Engineer: A phenylalanine juts from a helix of our target, a response regulatory domain-containing protein, and both helices of an 84-residue minibinder gather around it.

The target is: MRSLKVLILEDNPFQLMVLHQMLNAFRIFDVLTAESVDCARESLLRRGAIDVAICDLYMEGASGQELIRELALERKAAALIILSAAAPPVVERAARVARSQGLRVLGCLSKPVTIGALGQLLGAFELQQISADGANAD

The starting binder is: GLTKEEAERKLEKMLRDLYEGIEQFIQFLKELLEEADKEEEEAESEEEREEAEEFREIIRRVFKKGLEFMKREAKKIEEFAKNN

Predicted structure:
């Protein structure tokens, strides 16, 4: 099984570091990190398409929705995980909008993110891409 | 530049982000250690014991990287405070 390429968009550098290390704990090492939408755009331009985007919905001075729309229109990501501290109805509306733009939304994660919640969504993605005996990758 | 009030407000945010980051990192490490303990207790073959040891080594690397990151961010906060 090839390693997943994941982009994380999060403007809080500490949360970004924690998310990055959570992915490493799942043995996912091909990780692009971005503290801003502009940074994410540059990474995608230089590095190409990714498997999963983990996007914070609301950041200071910018909306993660801009990047989500671009990921959908340019087909730069196979799947999306929405990350937010916002109330569940707000997050679900953002997910519906992303899906209407043609982007596969694996799920939404409340902050603070736990390793278990992230693992469930990543496991679901891998299972759908490849038939497996139900064992998760180490 | 920043006004005194703007600098104080920005410093408060930087410190709050640092403290919240440390708390989240500790909770994350606790979750990893609990999983490592379970893998070690449940290992029955030599291969499973080797995998459990590899997982503990991953946790050690995670801790080291997180600690180095926290030190760098704390230094940025210190430098901001000295300049404002």
């Amino acid at each position: 099984m090839r390693s997943l390429k994941v982009l994380i968009l999060e403007d809080n550098p500490f949360q970004l570091m924690v998310l990055h290390q959570m992915l490493n704990a799942f043995r996912i090492f091909d990780v692009l990190t971005a503290e801003s939408v502009d940074c994410a755009r540059e990474s995608l331009l230089r590095r190409g398409a990714i498997d999963v985007a983990i996007c914070d919905l609301y950041m200071e001075g910018a909306s993660g929705q801009e990047l989500i729309r671009e990921l959908a229109l340019e087909r730069k990501a196979a799947a999306l995980i929405i990350l937010s501290a916002a109330a569940p109805p707000v997050v679900e509306r953002a997910a519906r909008v992303a899906r209407s733009q043609g982007l596969r939304v694996l799920g939404c994660l409340s902050k603070p993110v736990t390793i278990g919640a992230l693992g469930q969504l990543l496991g679901a993605f891998e299972l759908q891409q490849i038939s497996a005996d139900g064992a998760n990758a180490d | 530049g920043l006004t005194k009030e703007e600098a104080e407000r920005k410093l408060e945010k930087m410190l709050r982000d640092l403290y919240e980051g440390i708390e989240q990192f500790i909770q994350f490490l606790k979750e990893l250690l609990e999983e490592a303990d379970k893998e070690e207790e449940e290992a029955e073959s030599e291969e499973e014991r080797e995998e459990a040891e590899e997982f503990r080594e991953i946790i050690r690397r995670v801790f080291k990287k997180g600690l180095e990151f926290m030190k760098r961010e704390a230094k940025k906060i210190e430098e901001f405070a000295k300049n404002n």

Analyst: That is target Phe14, beside a hydrophobic surface formed by Met17, Val18, Met22 and the loop residue Ile115. All structures here are modelled, and their binding effects are computed, not measured.

Engineer: The first round is Asp17Glu+Glu54Asp+Phe69Val. On binder helix 1, Asp17 rests against target Phe14. On helix 2, Glu54 grazes target Arg27, and Phe69 covers target Pro13, Phe14 and Met17. Will these substitutions let the binder engage more strongly?

Analyst: No, less strongly, by prediction. Val69 keeps the same partners, Glu17 only brushes target Asn12, and Asp54 has no lasting contact. Nearby contacts rearrange, and binder Ile58 leaves target Arg27. Valine may cover the patch less fully than a ring, but its effect is not isolated. The starting design remains our reference, the best so far.

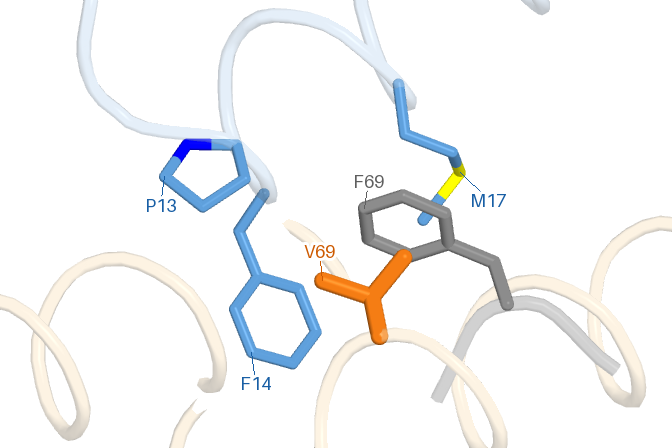
Binder Phe69Val is shown with target Pro13, Phe14 and Met17, the old side chain in gray, the new in orange and the target residues in blue. In every panel, a dashed line is a polar contact in that particular model; the description keeps to bonds found in a majority of the models.

Engineer: Binder Gln24, on helix 1, lies against the target's loop residue Pro112. Is Gln24Asn an upgrade or a downgrade for binding?

Analyst: Neither; the prediction is a sideways move. The shorter amide just reaches target Gln15 and Pro112, which suggests that glutamine's packing contributes little.

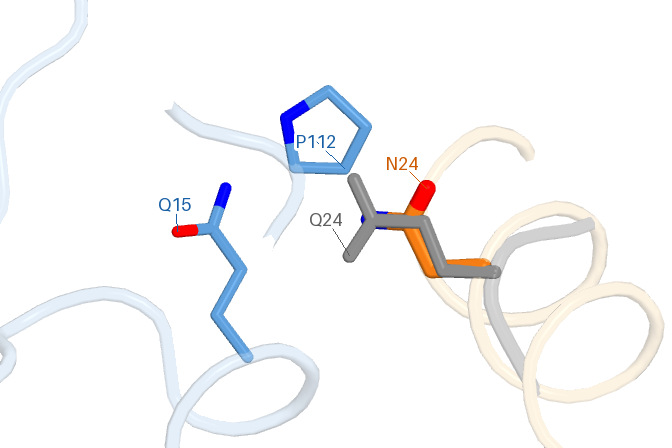
Binder Gln24Asn is shown with target Gln15 and Pro112.

Engineer: Gln24Lys puts a positive charge in that same spot by target Pro112. Does it gain or lose affinity against the reference?

Analyst: Neither; computed affinity is conserved. The flexible lysine settles on no target residue, so the original contact again looks dispensable. Gln24 stays.

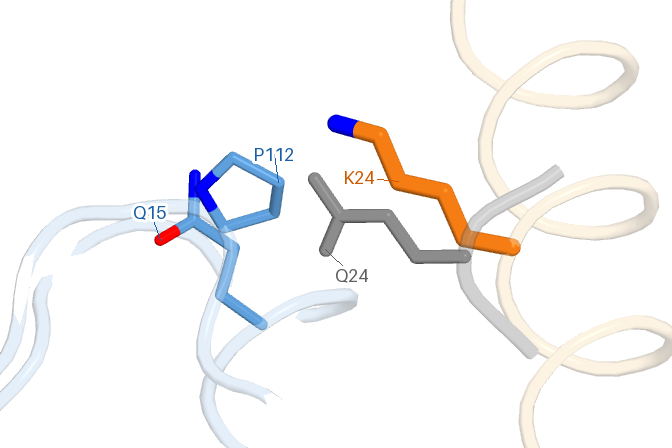
Binder Gln24Lys is shown with target Gln15 and Pro112.

Engineer: Take Phe28Tyr+Glu31Gln+Phe55Leu. On binder helix 1, Phe28 nestles among target Val18, Gln21, Met22 and Ile115, while Glu31 touches Ile115 and hydrogen-bonds to its backbone. Phe55, on helix 2, skims target Ala25. Stronger or weaker?

Analyst: Weaker, in the prediction. The binder cannot be placed reliably, so there are no new contacts to interpret. A tyrosine hydroxyl could be costly to bury among mostly nonpolar neighbors, but any of the three substitutions might contribute.

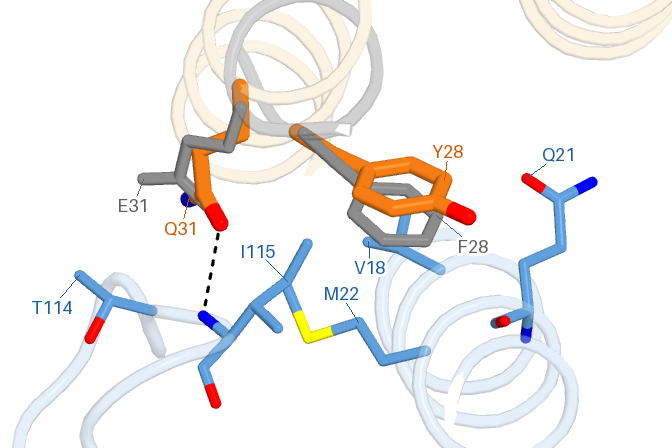
Binder Phe28Tyr+Glu31Gln is shown with target Val18, Gln21, Met22, Thr114 and Ile115.

Engineer: Would you expect Glu31Gln alone to help, at that contact with target Ile115?

Analyst: No, predicted engagement seems unaffected. Gln31 preserves both the packing and the backbone hydrogen bond, so the charge appears unnecessary. That points toward Phe28Tyr or Phe55Leu in the previous round.

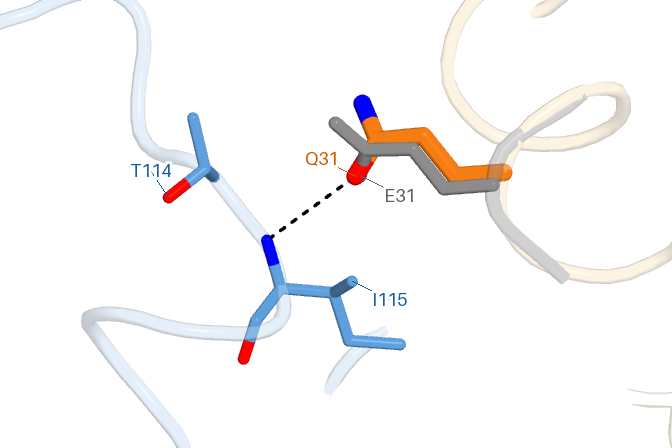
Binder Glu31Gln is shown with target Thr114 and Ile115.

Engineer: Phe28Asp replaces the binder ring that meets target Val18, Gln21, Met22 and Ile115. Will it make engagement stronger?

Analyst: No, the binder is predicted to engage less strongly, and its position on the target is again uncertain. A short carboxylate probably cannot replace the ring's nonpolar surface, and stripping water from a charge is costly.

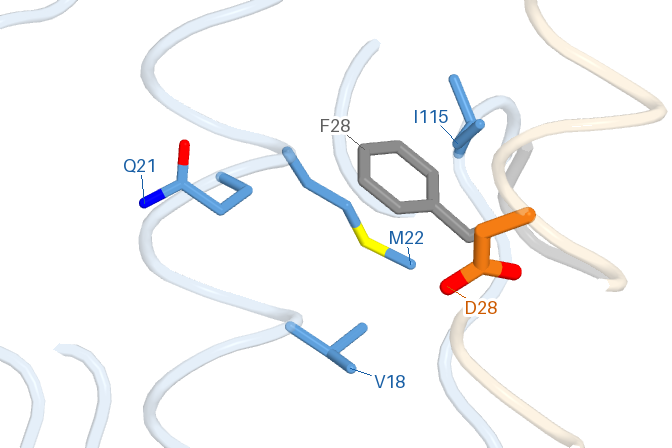
Binder Phe28Asp is shown with target Val18, Gln21, Met22 and Ile115.

Engineer: Binder Val62, on helix 2, leans on target Gln21. Is Val62Ile an upgrade or a downgrade?

Analyst: A large predicted upgrade, and it becomes the reference. Ile62 holds on to target Gln21 and also reaches Ala25, one turn along the same target helix. The extra carbon likely fills spare space while preserving valine's branched, hydrophobic character.

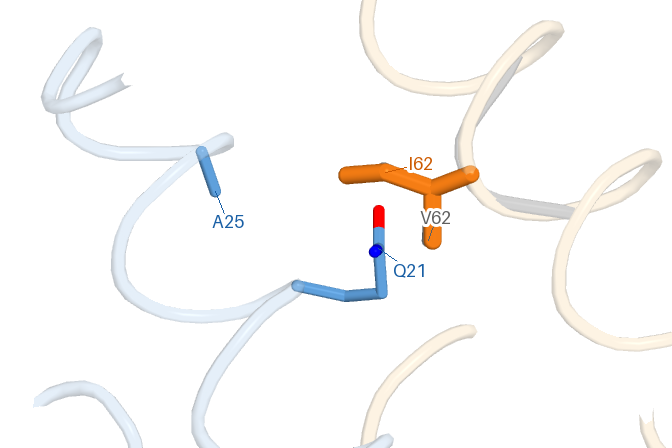
Binder Val62Ile is shown with target Gln21 and Ala25.

Engineer: Farther along helix 2, binder Glu73 touches target Phe14. Does Glu73Tyr gain or lose affinity?

Analyst: Neither; modelled affinity holds steady. One might imagine the two rings pairing, but Tyr73 gives up target Phe14 and merely grazes Pro13. The reference is unchanged.

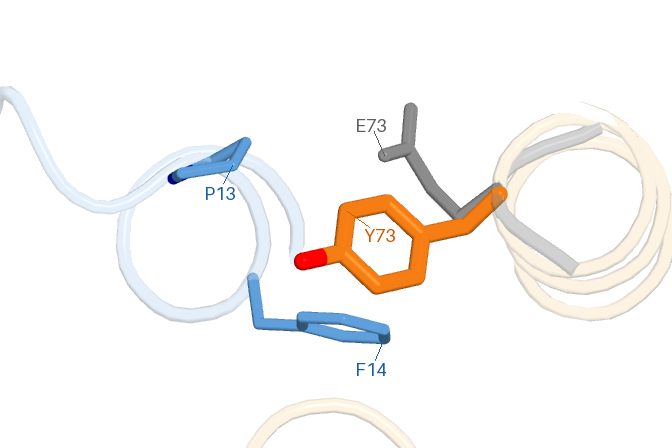
Binder Glu73Tyr is shown with target Pro13 and Phe14.

Engineer: Binder Arg56, also on helix 2, has no regular partner on the target. Is binding stronger or weaker with Arg56Ala?

Analyst: Neither; it is predicted to be about equal. Ala56 has no partner either, consistent with a position outside the interface. Binder Phe28 loses its contact with target Val18, at no evident cost. Arg56 stays.

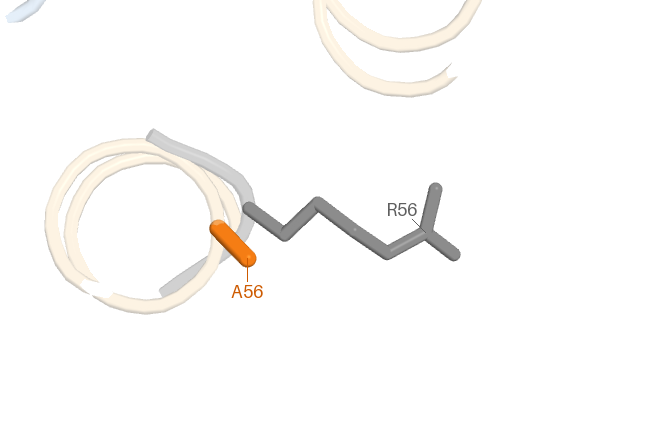
Binder Arg56Ala is shown, with no target residue near enough to draw.

Engineer: In the current reference, binder Gln24 hydrogen-bonds to target Gln15. Would you expect Gln24His to help?

Analyst: Yes, it is predicted to help, and it joins Ile62 in the reference. His24 keeps that bond, sits against target Val18, Pro112 and Val113, and adds a hydrogen bond to the Val113 backbone. Its ring offers a flat face and polar nitrogens together, which probably lets it bridge the target's helix and loop as glutamine, asparagine and lysine do not.

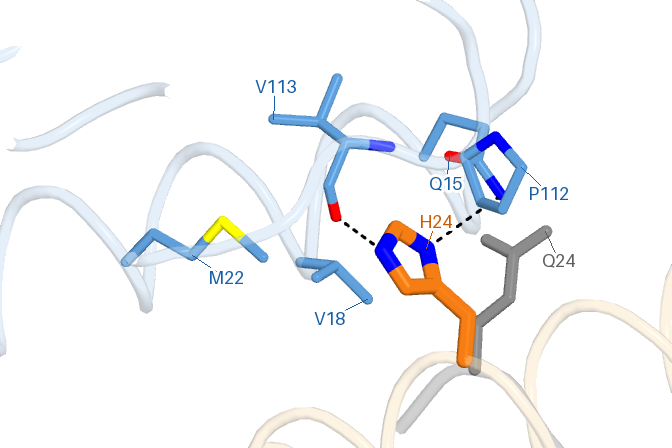
Binder Gln24His is shown with target Gln15, Val18, Pro112 and Val113.

Engineer: Consider Leu18Val+Glu51Trp+Ile58Lys. Leu18, on binder helix 1, presses on target Phe14. On helix 2, Glu51 brushes target Arg27 and Ile58 lies against it. Will this variant engage more strongly?

Analyst: No, less strongly, according to the prediction. Val18 hardly reaches target Phe14, and neither Trp51 nor Lys58 holds a contact. Binder Lys13 gains a salt bridge to target Asp11, but binder Leu32 and Ile62 both leave target Ala25. Lost packing and a positive charge near target Arg27 are plausible causes, though they cannot be separated.

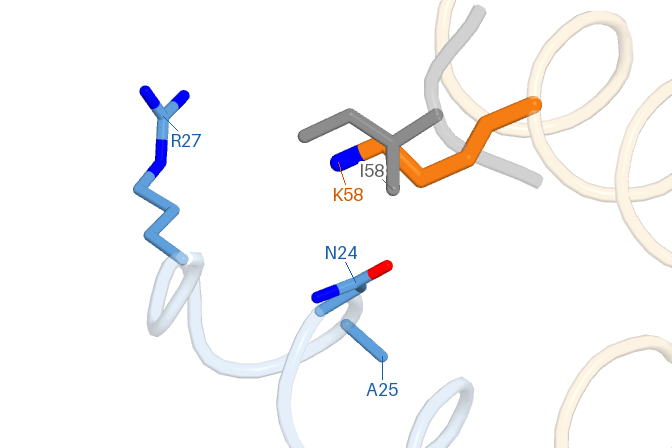
Binder Ile58Lys is shown with target Asn24, Ala25 and Arg27.

Engineer: Binder Gly66, on helix 2, makes only glancing contact with target Met17. Is Gly66Leu an upgrade or a downgrade?

Analyst: A computed downgrade. Leu66 reaches target Met17, Val18 and Gln21, and some contacts appear elsewhere. However, binder Phe25 loses target Met17, binder Leu32 loses target Ala25, and binder Ile58 loses target Arg27. The added bulk may wedge apart surfaces that already fit, so new contacts need not mean a better interface.

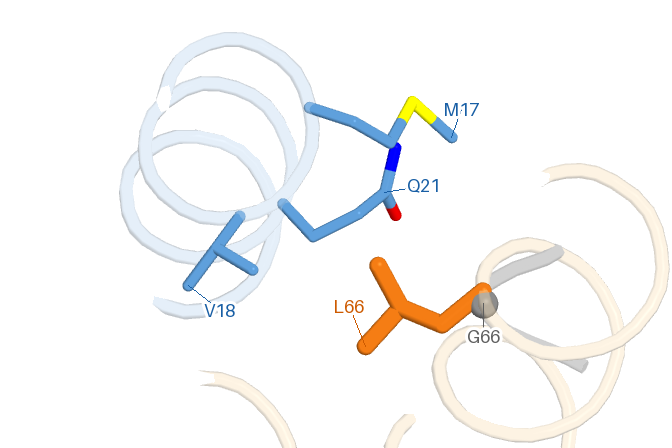
Binder Gly66Leu is shown with target Met17, Val18 and Gln21.

Engineer: Now Asp17Phe+His24Asn+Ile58Asp. Binder Asp17 touches target Phe14, His24 spans target Gln15, Val18, Pro112 and Val113, and binder Ile58 meets target Arg27. Stronger or weaker?

Analyst: Predicted binding is weaker, and the binder shifts. Phe17 meets target Asp11 and Asn12 instead of Phe14. Binder Asn24 keeps target Gln15 and Pro112 but loses Val18 and Val113. Asp58 finds no stable partner, despite a charge opposite to that of target Arg27. Undoing the histidine bridge likely contributes, although all three substitutions may matter.

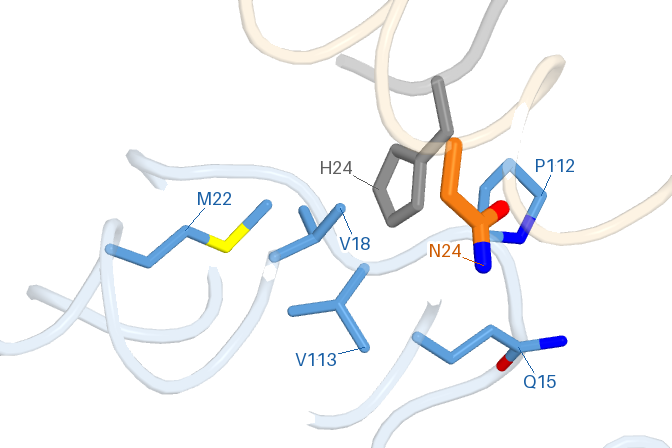
Binder His24Asn is shown with target Gln15, Val18, Pro112 and Val113.

Engineer: Binder Arg61, on helix 2, has no persistent target contact. Would you expect Arg61Lys to help?

Analyst: No, modelled engagement seems unaffected. Lysine keeps the charge and likewise stays clear of the target, so the interface presumably sees little difference.

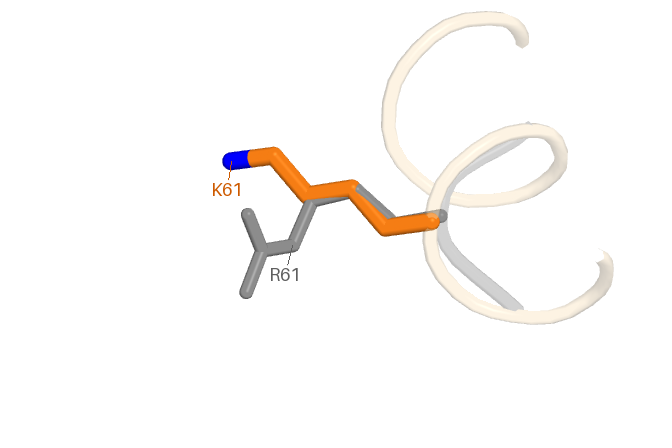
Binder Arg61Lys is shown, with no target residue close enough to include.

Engineer: In Glu31Asp+Glu35Met+Glu73Tyr, binder Glu31 starts against target Ile115, while Glu35, a turn farther along helix 1, has no settled contact. Binder Glu73 touches target Phe14. Will the combination strengthen engagement?

Analyst: Yes, stronger engagement is predicted, and all three enter the reference. Asp31 stays on target Ile115 and Met35 joins it, while Tyr73 skims target Pro13. Binder Ile22 replaces Asp17 against target Phe14, and binder Leu32 leaves target Ala25. Methionine's flexible, nonpolar chain is an appealing explanation, since Glu73Tyr alone is neutral in an earlier round, but no variant isolates Met35.

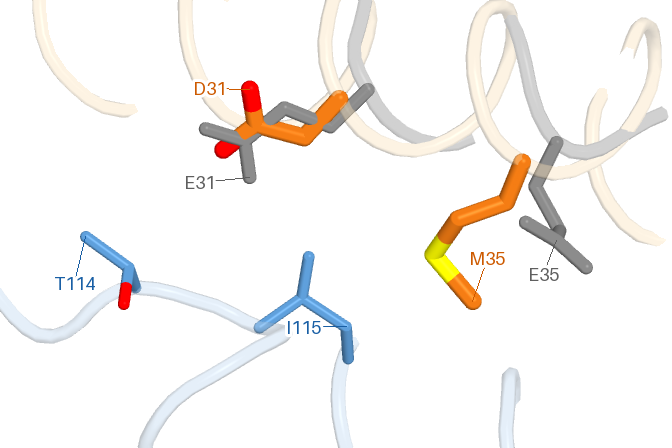
Binder Glu31Asp+Glu35Met is shown with target Thr114 and Ile115.

Engineer: Binder Phe25, on helix 1, covers target Met17 and Val18. Binder Glu51 grazes target Arg27, with which binder Glu54 now forms a salt bridge. Is Phe25Gln+Glu51Lys+Glu54Asp an upgrade or a downgrade?

Analyst: A large downgrade in predicted binding. Gln25 keeps target Val18 and hydrogen-bonds to Gln21, but loses Met17. Lys51 and Asp54 only brush target Arg27, so the salt bridge is gone. A new hydrogen bond probably cannot repay the combined loss of hydrophobic cover and charge pairing, though each substitution's share is unknown.

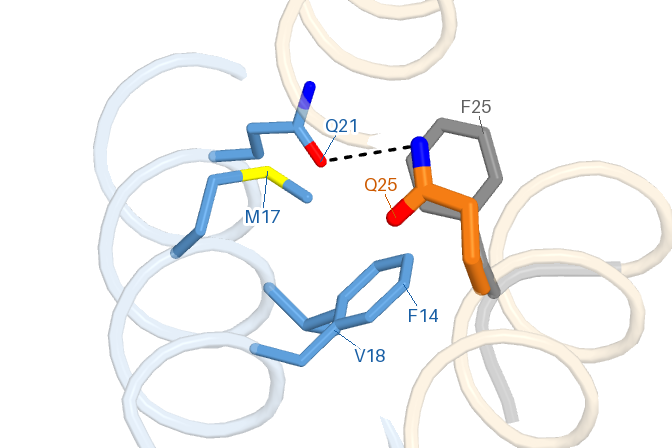
Binder Phe25Gln is shown with target Phe14, Met17, Val18 and Gln21.

Engineer: Leu18Asp+Phe25Leu+Phe28Val runs along binder helix 1. Leu18 meets target Phe14, Phe25 meets target Met17 and Val18, and Phe28 meets target Val18, Gln21, Met22 and Ile115. Does the variant gain or lose affinity?

Analyst: It is predicted to lose affinity. Asp18 scarcely reaches target Phe14. Leu25 touches target Phe14 and Val18 but drops Met17, and Val28 keeps only target Met22 and Ile115. Binder Leu32 regains target Ala25, but smaller side chains and a new charge likely leave the hydrophobic surface poorly covered.

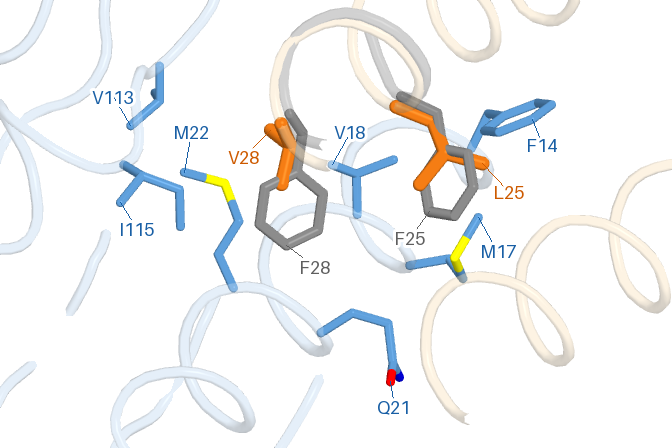
Binder Phe25Leu+Phe28Val is shown with target Phe14, Met17, Val18, Gln21, Met22 and Ile115.

Engineer: Which design comes out best overall?

Analyst: The one carrying Gln24His+Glu31Asp+Glu35Met+Val62Ile+Glu73Tyr. Its predicted binding is far better than the starting design's, and its interface is modelled with confidence.

Its sequence is: GLTKEEAERKLEKMLRDLYEGIEHFIQFLKDLLEMADKEEEEAESEEEREEAEEFREIIRRIFKKGLEFMKRYAKKIEEFAKNN

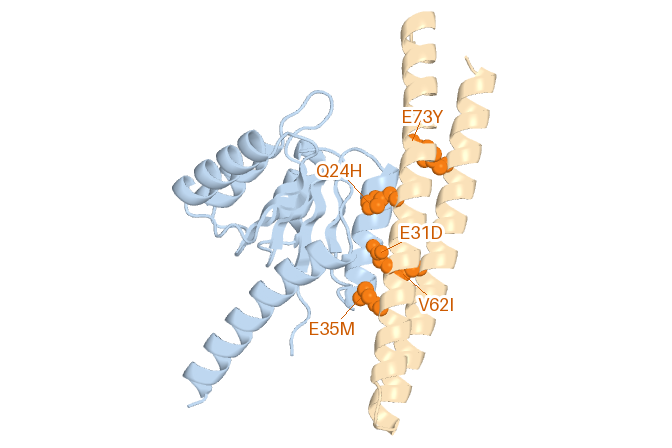
The whole final complex is shown with the target in pale blue, the binder in pale orange and the side chains that differ from the start as orange spheres.

Engineer: So what does this target want from a binder?

Analyst: The predictions favor a hydrophobic center, with binder Leu18, Ile22, Phe69 and Met70 around target Phe14, and binder Phe25 and Phe28 across target Met17, Val18, Met22 and Ile115. Much of that evidence comes from combined substitutions. The clearest individual gains are isoleucine at binder position 62, reaching target Ala25, and histidine at 24, linking target Gln15 to the Val113 backbone.

At the edges, the favored design sets Asp31 and Met35 against target Ile115, and meets target Arg27 with acidic Glu54 and nonpolar Ile58. The single substitutions at binder positions 56, 61 and 73 make little difference. The predictions argue against aspartate at 28 and leucine's bulk at 66 and, less directly, against smaller or polar replacements at 18, 25 and 69, or a charge at 58.